# Shaping a minibinder against a Bacteroides AraC family regulator

A tyrosine, with an aromatic ring for packing and a hydroxyl for hydrogen bonding, sits on a helix of our target, an AraC family transcriptional regulator from Bacteroides. That helix and the loop before it form most of the site for a 74-residue minibinder.

Target sequence: MGHNIFLLDISHLTEMDMVSFIKGEIVLSDNMEIPFSEPLEQLPQNDFPVQAGMSMVLFCLQGELHVRISLKEYTLRPDMFCVIITGMIFEVLSISNDFRGFMIATRTNFMPVTEKTTQVMSFYKCLQSRHCFVLEEKEVMAFVGVYHSIKATLQELDHPYRIPMLQSYVQILYYRMLPIVLKEEESRSKYSHTRQEEIFQRFIGEVEKHYRKERSVKFYADLLCISPKYLSTVIYKISQQLAGEWIDAYVILEAKTLLKSGRLTIQQISEQLNFSNQSFFGKFFKRCAGMSPKEYINS

Starting binder: MKKEVKEFLEYNEKVGDEFFKNPDSTEKDAERILDFLFERIRYLLENYDLSSDDKYYMFNAVTKLIMRFVNYFS

Co-folded model of the target and the binder:
């Protein structure tokens, strides 16, 4: 297994066993009635963190789940939930054998566009520094109630309003989380990220913008107004991954998408991703994916 | 991708770039930008049959802009 960082897309979750889903839109994985960790252990388990390509809510009823989200470690204990949104780096560190809980993943981020923008901004402001929250008894009942509604609706395969009902329940889930998240934001003292954490976050943001055209660590270091050597040191210290490996992870995912689309030749893909020639692209792809581009199209 | 979604994404990028290039930009300016973007999303959702990809790209782009605003003012 390589040291590449994996972008977890919601389609990866729909390939898991023991899930309920609408393909590409929403996934529910749960073990609320029988204590075992198997459903959550089916999340991609790498030696390296993964980047979320969707929004996820994790809830613990029993046992515990150890996670790292945006480089902060949490122990998800009974009556706690965690929120992970698109772009966050996360890693499941361990899951207790008696764990009971659920995960709800949605492709669309939690954003009720009918709500005041100040509330939405405050919600995401809190999520920059805090990802796990404790529910009181009445809040647990309400939260679990929404879970049951989502599960029941996912199982009603022939219901003519299944999709709009699910979309409504996801919006209700957001409203159940909102006061809890905002209460924590109001009580939080002024908090500053270390300079190195800021550099890492800016680096990932710039890679996401430019990876199709720019692969050099120097390019990104120049954008951040720091030396390439300092950037490389910071990224490795913070993420346990090389800066180049982060860039490669974005490029390989795009390359895989383009290859499977069938719309471009391998030569055209190499040009679109700004490789000097097809040979360099082929070597890159084989190094990152473990097989040639031609073999990948046929797999 | 629908033309209207592509135009939305281009506008989202443009207003973000203009905001961050202007040293006088305020939190109220960011709120006004987001109010308009949310109104536009609501309009597109109500008046067009958008694909899953179209919805994803719109919400993802606005979420990224929100995170940039929040980071800028923190």
């Amino acid at each position: 297994m390589g040291h590449n960082i994996f972008l977890l897309d919601i389609s990866h979750l729909t390939e898991m066993d023991m899930v309920s889903f609408i393909k590409g839109e929403i996934v529910l994985s749960d073990n609320m009635e029988i204590p075992f960790s198997e459903p959550l252990e089916q999340l991609p388990q790498n030696d390296f963190p993964v980047q979320a390509g969707m929004s996820m809510v994790l809830f613990c009823l029993q046992g515990e789940l150890h996670v790292r989200i945006s480089l902060k470690e949490y122990t998800l204990r009974p009556d706690m939930f965690c929120v992970i949104i698109t772009g966050m780096i996360f890693e499941v560190l361990s899951i207790s054998n008696d764990f009971r809980g659920f995960m709800i993943a949605t492709r669309t981020n939690f954003m009720p566009v009918t709500e005041k923008t100040t509330q939405v901004m405050s919600f995401y402001k809190c999520l920059q520094s805090r990802h796990c929250f404790v529910l009181e008894e009445k809040e647990v009942m309400a939260f679990v109630g929404v879970y049951h509604s989502i599960k029941a609706t996912l199982q009603e395969l022939d219901h003519p309003y299944r999709i709009p009902m699910l979309q409504s329940y996801v919006q209700i889930l957001y409203y159940r989380m909102l006061p809890i998240v905002l209460k924590e934001e109001e009580s939080r003292s002024k908090y500053s990220h270390t300079r190195q954490e800021e550099i890492f976050q800016r680096f990932i943001g710039e890679v996401e913008k430019h990876y199709r055209k720019e692969r050099s660590v120097k390019f990104y270091a120049d954008l951040l107004c720091i030396s390439p050597k300092y950037l490389s040191t910071v990224i490795y210290k913070i993420s346990q991954q090389l800066a180049g490996e982060w860039i490669d992870a974005y490029v390989i995912l795009e390359a895989k998408t383009l290859l499977k689309s069938g719309r471009l030749t391998i030569q055209q893909i190499s040009e679109q991703l700004n490789f000097s020639n097809q040979s360099f692209f082929g070597k890159f792809f084989k190094r990152c994916a473990g097989m040639s581009p031609k073999e990948y199209i046929n797999s | 991708m629908k033309k209207e979604v592509k135009e939305f994404l281009e506008y989202n990028e443009k207003v973000g770039d203009e905001f961050f290039k202007n040293p006088d930009s305020t939190e109220k300016d960011a709120e006004r930008i987001l109010d308009f973007l949310f109104e536009r999303i609501r309009y597109l959702l109500e008046n067009y049959d958008l694909s899953s990809d179209d919805k994803y790209y719109m919400f993802n782009a606005v979420t990224k802009l929100i995170m940039r605003f929040v980071n800028y003012f923190s």

Every structure and binding outcome here comes from computer prediction, and none is measured.

The tyrosine is target Tyr124, and the binder's helix 3 lies against it. Binder helix 2 covers the target from Met111 to Met121. Each variant is built from the best design so far, called the parent, and compared with it. Substitutions are always in the binder.

## Along the target's loop and the rim of the site

Q: What do Phe59→His and Tyr72→Lys, both in helix 3, do together?

A: The variant ranks better and becomes the parent. Phe59 rests against target Thr108, Met111 and Val113, while the smaller histidine reaches only Thr108 and Met111. A more polar ring may suit this partly polar loop. Position 72 makes no lasting target contact before or after, but neither substitution can be credited alone.

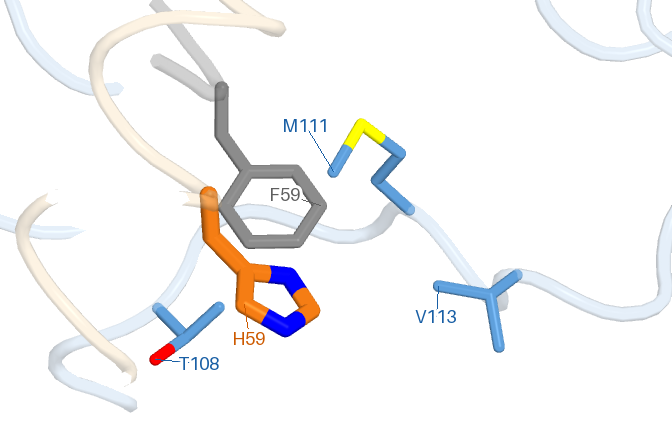
Phe59→His, with the old side chain in gray, the new one in orange, and target Thr108, Met111 and Val113 in blue. The close-ups each come from a single predicted structure, whose polar contacts are dashed; a bond that most other predictions lack is treated as absent in the text.

Q: How does Asn71→Asp fare, near the end of helix 3?

A: It is predicted to be neutral, and the parent stays. Asn71 hydrogen-bonds to target Gln128. Aspartate gives up that bond and sits near the similarly charged target Glu206, yet neither change seems to matter much.

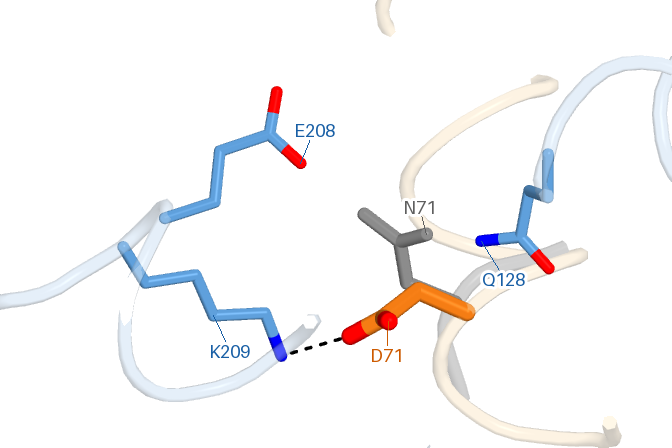
Asn71→Asp with target Gln128, Glu208 and Lys209.

Q: What happens with Arg42→Gly in helix 2?

A: This variant ranks worse. Arginine lies against target Val113 and Thr114, contacts that glycine has no side chain to keep. Binder Thr63 also loses touch with target Tyr124. Lost packing is a likely cause, perhaps compounded by glycine's tendency to loosen helices.

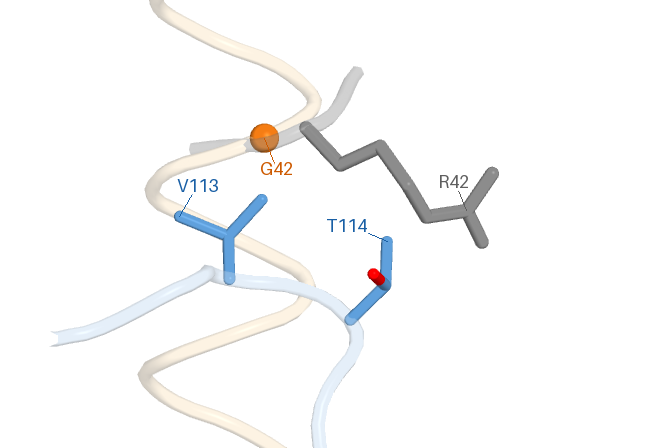
Arg42→Gly with target Val113 and Thr114.

Q: What comes of pairing Met67→Arg with Asn71→Arg in helix 3?

A: The pair ranks about level with the parent and is not kept. Position 67 trades packing against target Tyr124 and Gln128 for contact with target Ile85 and a hydrogen bond to the Thr86 backbone. Position 71 swaps its bond to target Gln128 for contact with Gly205. The gains and losses may roughly cancel.

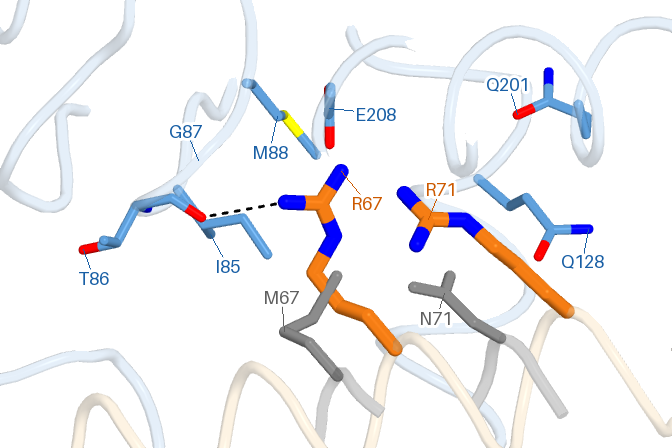
Met67→Arg and Asn71→Arg with target residues including Ile85, Thr86, Gln128 and Glu208.

## Across the middle of the interface

Q: How does the design respond to Phe38→His in helix 2 plus Val62→Pro in helix 3?

A: It ranks far worse, and the complex can no longer be modelled with confidence. In the parent, Phe38 nestles among target Met111, Val113, Thr117 and Val120, and Val62 also touches Met111. Histidine may be too polar for this largely hydrophobic patch, and proline may disrupt helix 3. Either or both could be responsible.

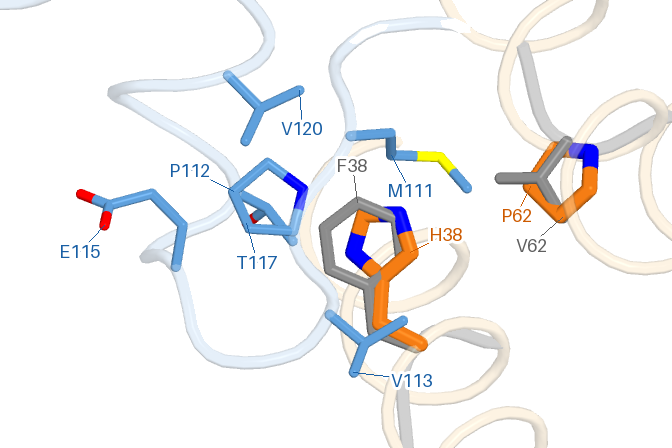
Phe38→His and Val62→Pro laid onto the parent's pose, with target residues including Met111, Val113, Thr117 and Val120.

Q: What is the effect of Glu31→Asp in helix 2?

A: The result is a poorer predicted binder. Glutamate leans on target Thr118, whereas aspartate, one carbon shorter, only grazes Thr117, Thr118 and Met121. Binder Phe69 and Val70 gain contact with target Met121, without making up the difference. Since the charge is unchanged, shorter reach or aspartate's weaker preference for helices may be the reason.

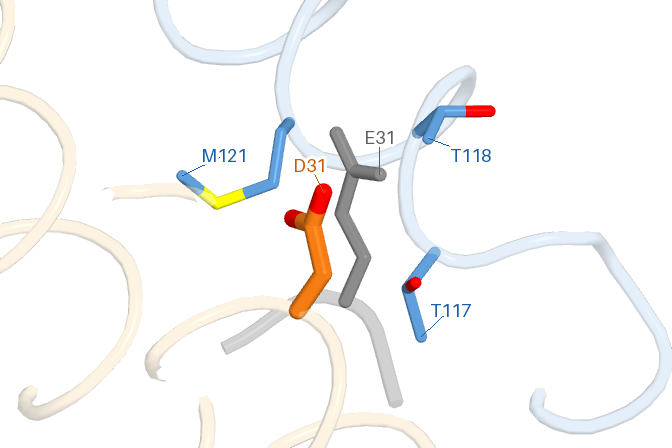
Glu31→Asp with target Thr117, Thr118 and Met121.

Q: What about Thr63→Glu, midway along helix 3?

A: This substitution is predicted to be beneficial and is carried forward. The parent's threonine simply rests against target Tyr124. Glutamate keeps that contact, adds a hydrogen bond to the tyrosine and reaches target Ile85 and Asn109. A longer side chain that accepts hydrogen bonds seems a good match here, even though binder Ser52 loses its bond to target Arg107.

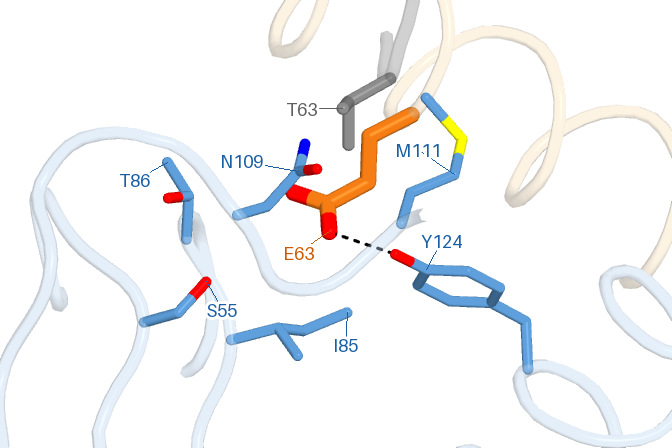
Thr63→Glu with target residues including Ile85, Asn109 and Tyr124.

Q: How does Leu34→Gln in helix 2 compare with the parent?

A: It is predicted to be severely damaging. Like leucine, glutamine contacts target Thr117 and Met121, and it even adds a hydrogen bond to the Thr117 backbone. However, binder Glu31, Phe38 and His59 lose their respective contacts with target Thr118, Val120 and Thr108. A polar amide in this hydrophobic spot may shift how the binder sits, at a cost the new bond cannot repay.

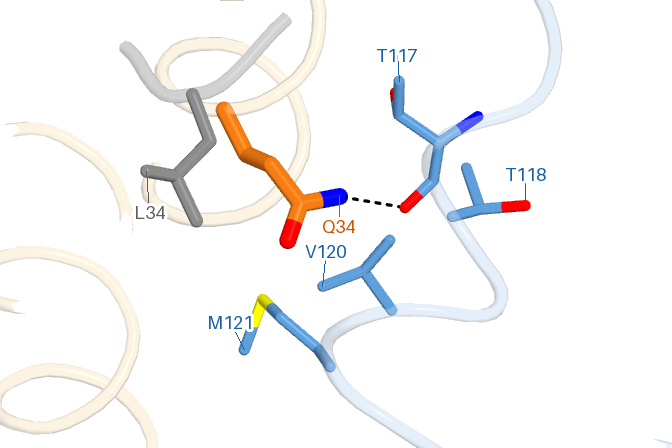
Leu34→Gln with target Thr117, Thr118, Val120 and Met121.

Q: What does Lys64→Met do in helix 3?

A: The ranking hardly moves, so lysine stays. Neither side chain holds a contact with the target, which may explain the indifference. Elsewhere, binder Arg42 gains contact with target Thr114, while binder His59 parts from target Thr108.

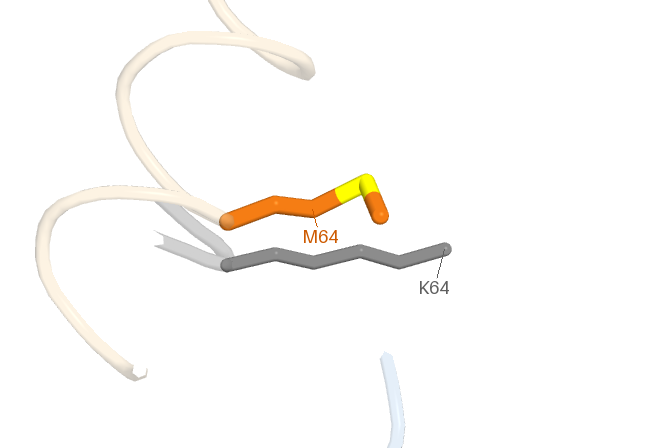
Lys64→Met, with no target residue near enough to be drawn.

## Around the target's Tyr124 helix

Q: What follows from Val70→Ala with Asn71→Arg, near the end of helix 3?

A: Together they give a better predicted binder, the new parent. Alanine keeps valine's contacts with target Tyr124, Lys125 and Gln128 but lets go of Met121. Arg71 only brushes target Gln128 and Glu208, and the hydrogen bonds from binder positions 71 and 74 to Gln128 disappear. Meanwhile, binder Ile66 gains contact with target Val120. The smaller alanine might let the helix settle closer, but the contacts do not clearly explain the gain, and neither substitution is tested alone.

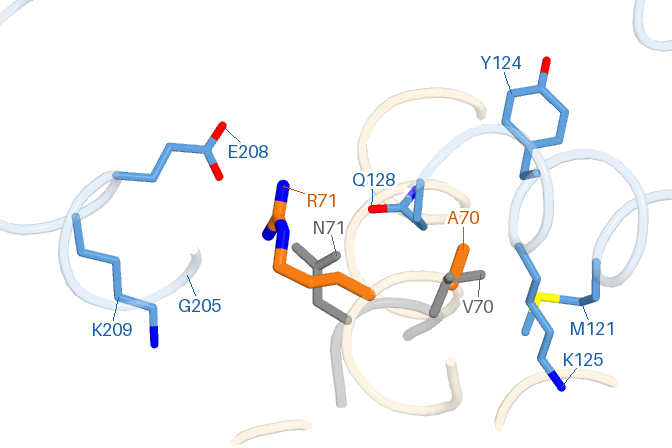
Val70→Ala and Asn71→Arg with target residues including Met121, Tyr124, Lys125, Gln128 and Glu208.

Q: How do Glu27→Lys and Leu34→Ala fare together in helix 2?

A: They are predicted to be strongly deleterious, leaving the binder without a reliable placement. The parent's Glu27 forms a salt bridge with target Lys125, and Leu34 covers target Thr117 and Met121. Lysine would replace attraction with repulsion, and alanine would remove most of the packing surface. Their effects cannot be separated, although the glutamine variant also points to a need for leucine.

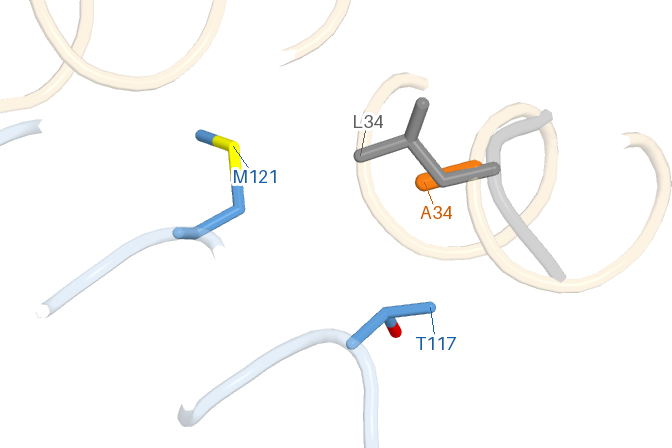
Leu34→Ala laid onto the parent's pose, with target Thr117 and Met121.

Q: What does Phe73→Tyr do at the tip of helix 3?

A: It is predicted to be tolerated, with no gain, and is not kept. Phenylalanine only skims target Met121 and Lys125, and tyrosine skims just Lys125, so the added hydroxyl seems to have little to do. Binder Ser74 picks up contact with target Lys125 as binder Ile66 loses target Val120.

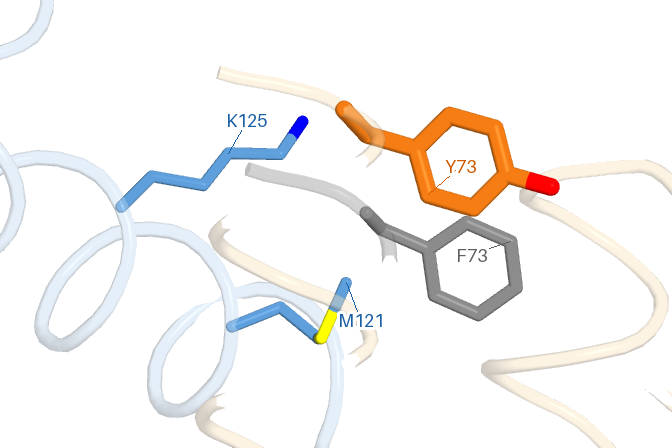
Phe73→Tyr with target Met121 and Lys125.

Q: What is the outcome of Phe38→Ala in helix 2?

A: The variant is a far poorer predicted binder. The ring's packing against target Met111, Val113, Thr117 and Val120 vanishes, leaving a faint contact with Thr114. Binder Arg42 also loses its packing and hydrogen bond with target Val113. This single substitution suggests that the ring both fills the hydrophobic patch and helps hold its neighbor against the loop.

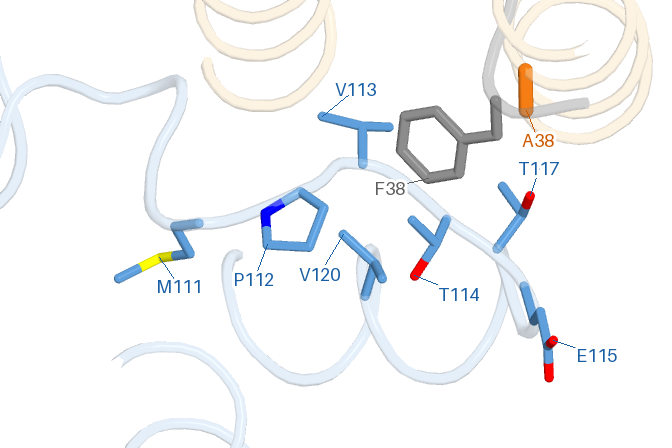
Phe38→Ala with target residues including Met111, Val113, Thr114, Thr117 and Val120.

Q: Where does Glu63→Arg in helix 3 rank?

A: It ranks far worse than the parent. Arginine still touches target Tyr124 and adds contacts with Thr86 and Thr108, including a hydrogen bond to the Thr86 backbone, but the bond to the tyrosine is gone. Binder Phe38 also loses target Met111, and binder Ile41 and Arg42 stop packing against target Val113. The bulkier, positively charged side chain may push the binder out of position.

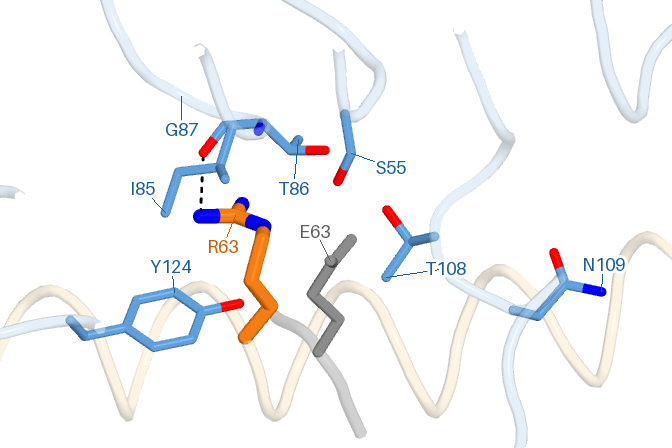
Glu63→Arg with target residues including Thr86, Thr108 and Tyr124.

## The interface as a whole

The best design carries Phe59→His, Thr63→Glu, Val70→Ala, Asn71→Arg and Tyr72→Lys. It ranks far better than the start, and its interface is predicted with confidence.

Final binder: MKKEVKEFLEYNEKVGDEFFKNPDSTEKDAERILDFLFERIRYLLENYDLSSDDKYYMHNAVEKLIMRFARKFS

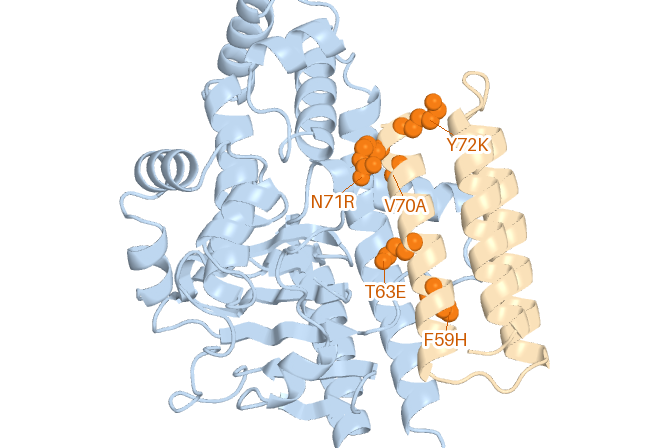
The final complex, with the target in pale blue, the binder in pale orange and side chains that differ from the start as orange spheres.

On binder helix 2, the predictions favor large hydrophobic side chains: Leu34 against target Thr117 and Met121, and Phe38 in the patch around target Met111, Val113 and Val120. They also prefer arginine to glycine at position 42, and glutamate to aspartate at 31, although Glu31 is not among the final design's steady contacts.

On helix 3, they favor Glu63 as a hydrogen-bond partner for target Tyr124. His59 with Lys72, and Ala70 with Arg71, are supported only as pairs, while positions 64 and 73 tolerate the substitutions tried. Modelled salt bridges from binder Glu27 and Asp53 to target Lys125 and Arg107 flank the site, though neither is tested alone.

The predictions argue against shrinking Phe38, making position 34 polar, putting arginine at 63 and, more tentatively, placing glycine or proline within the contact helices. In these models, a new hydrogen bond does not make up for disturbed packing around Phe38.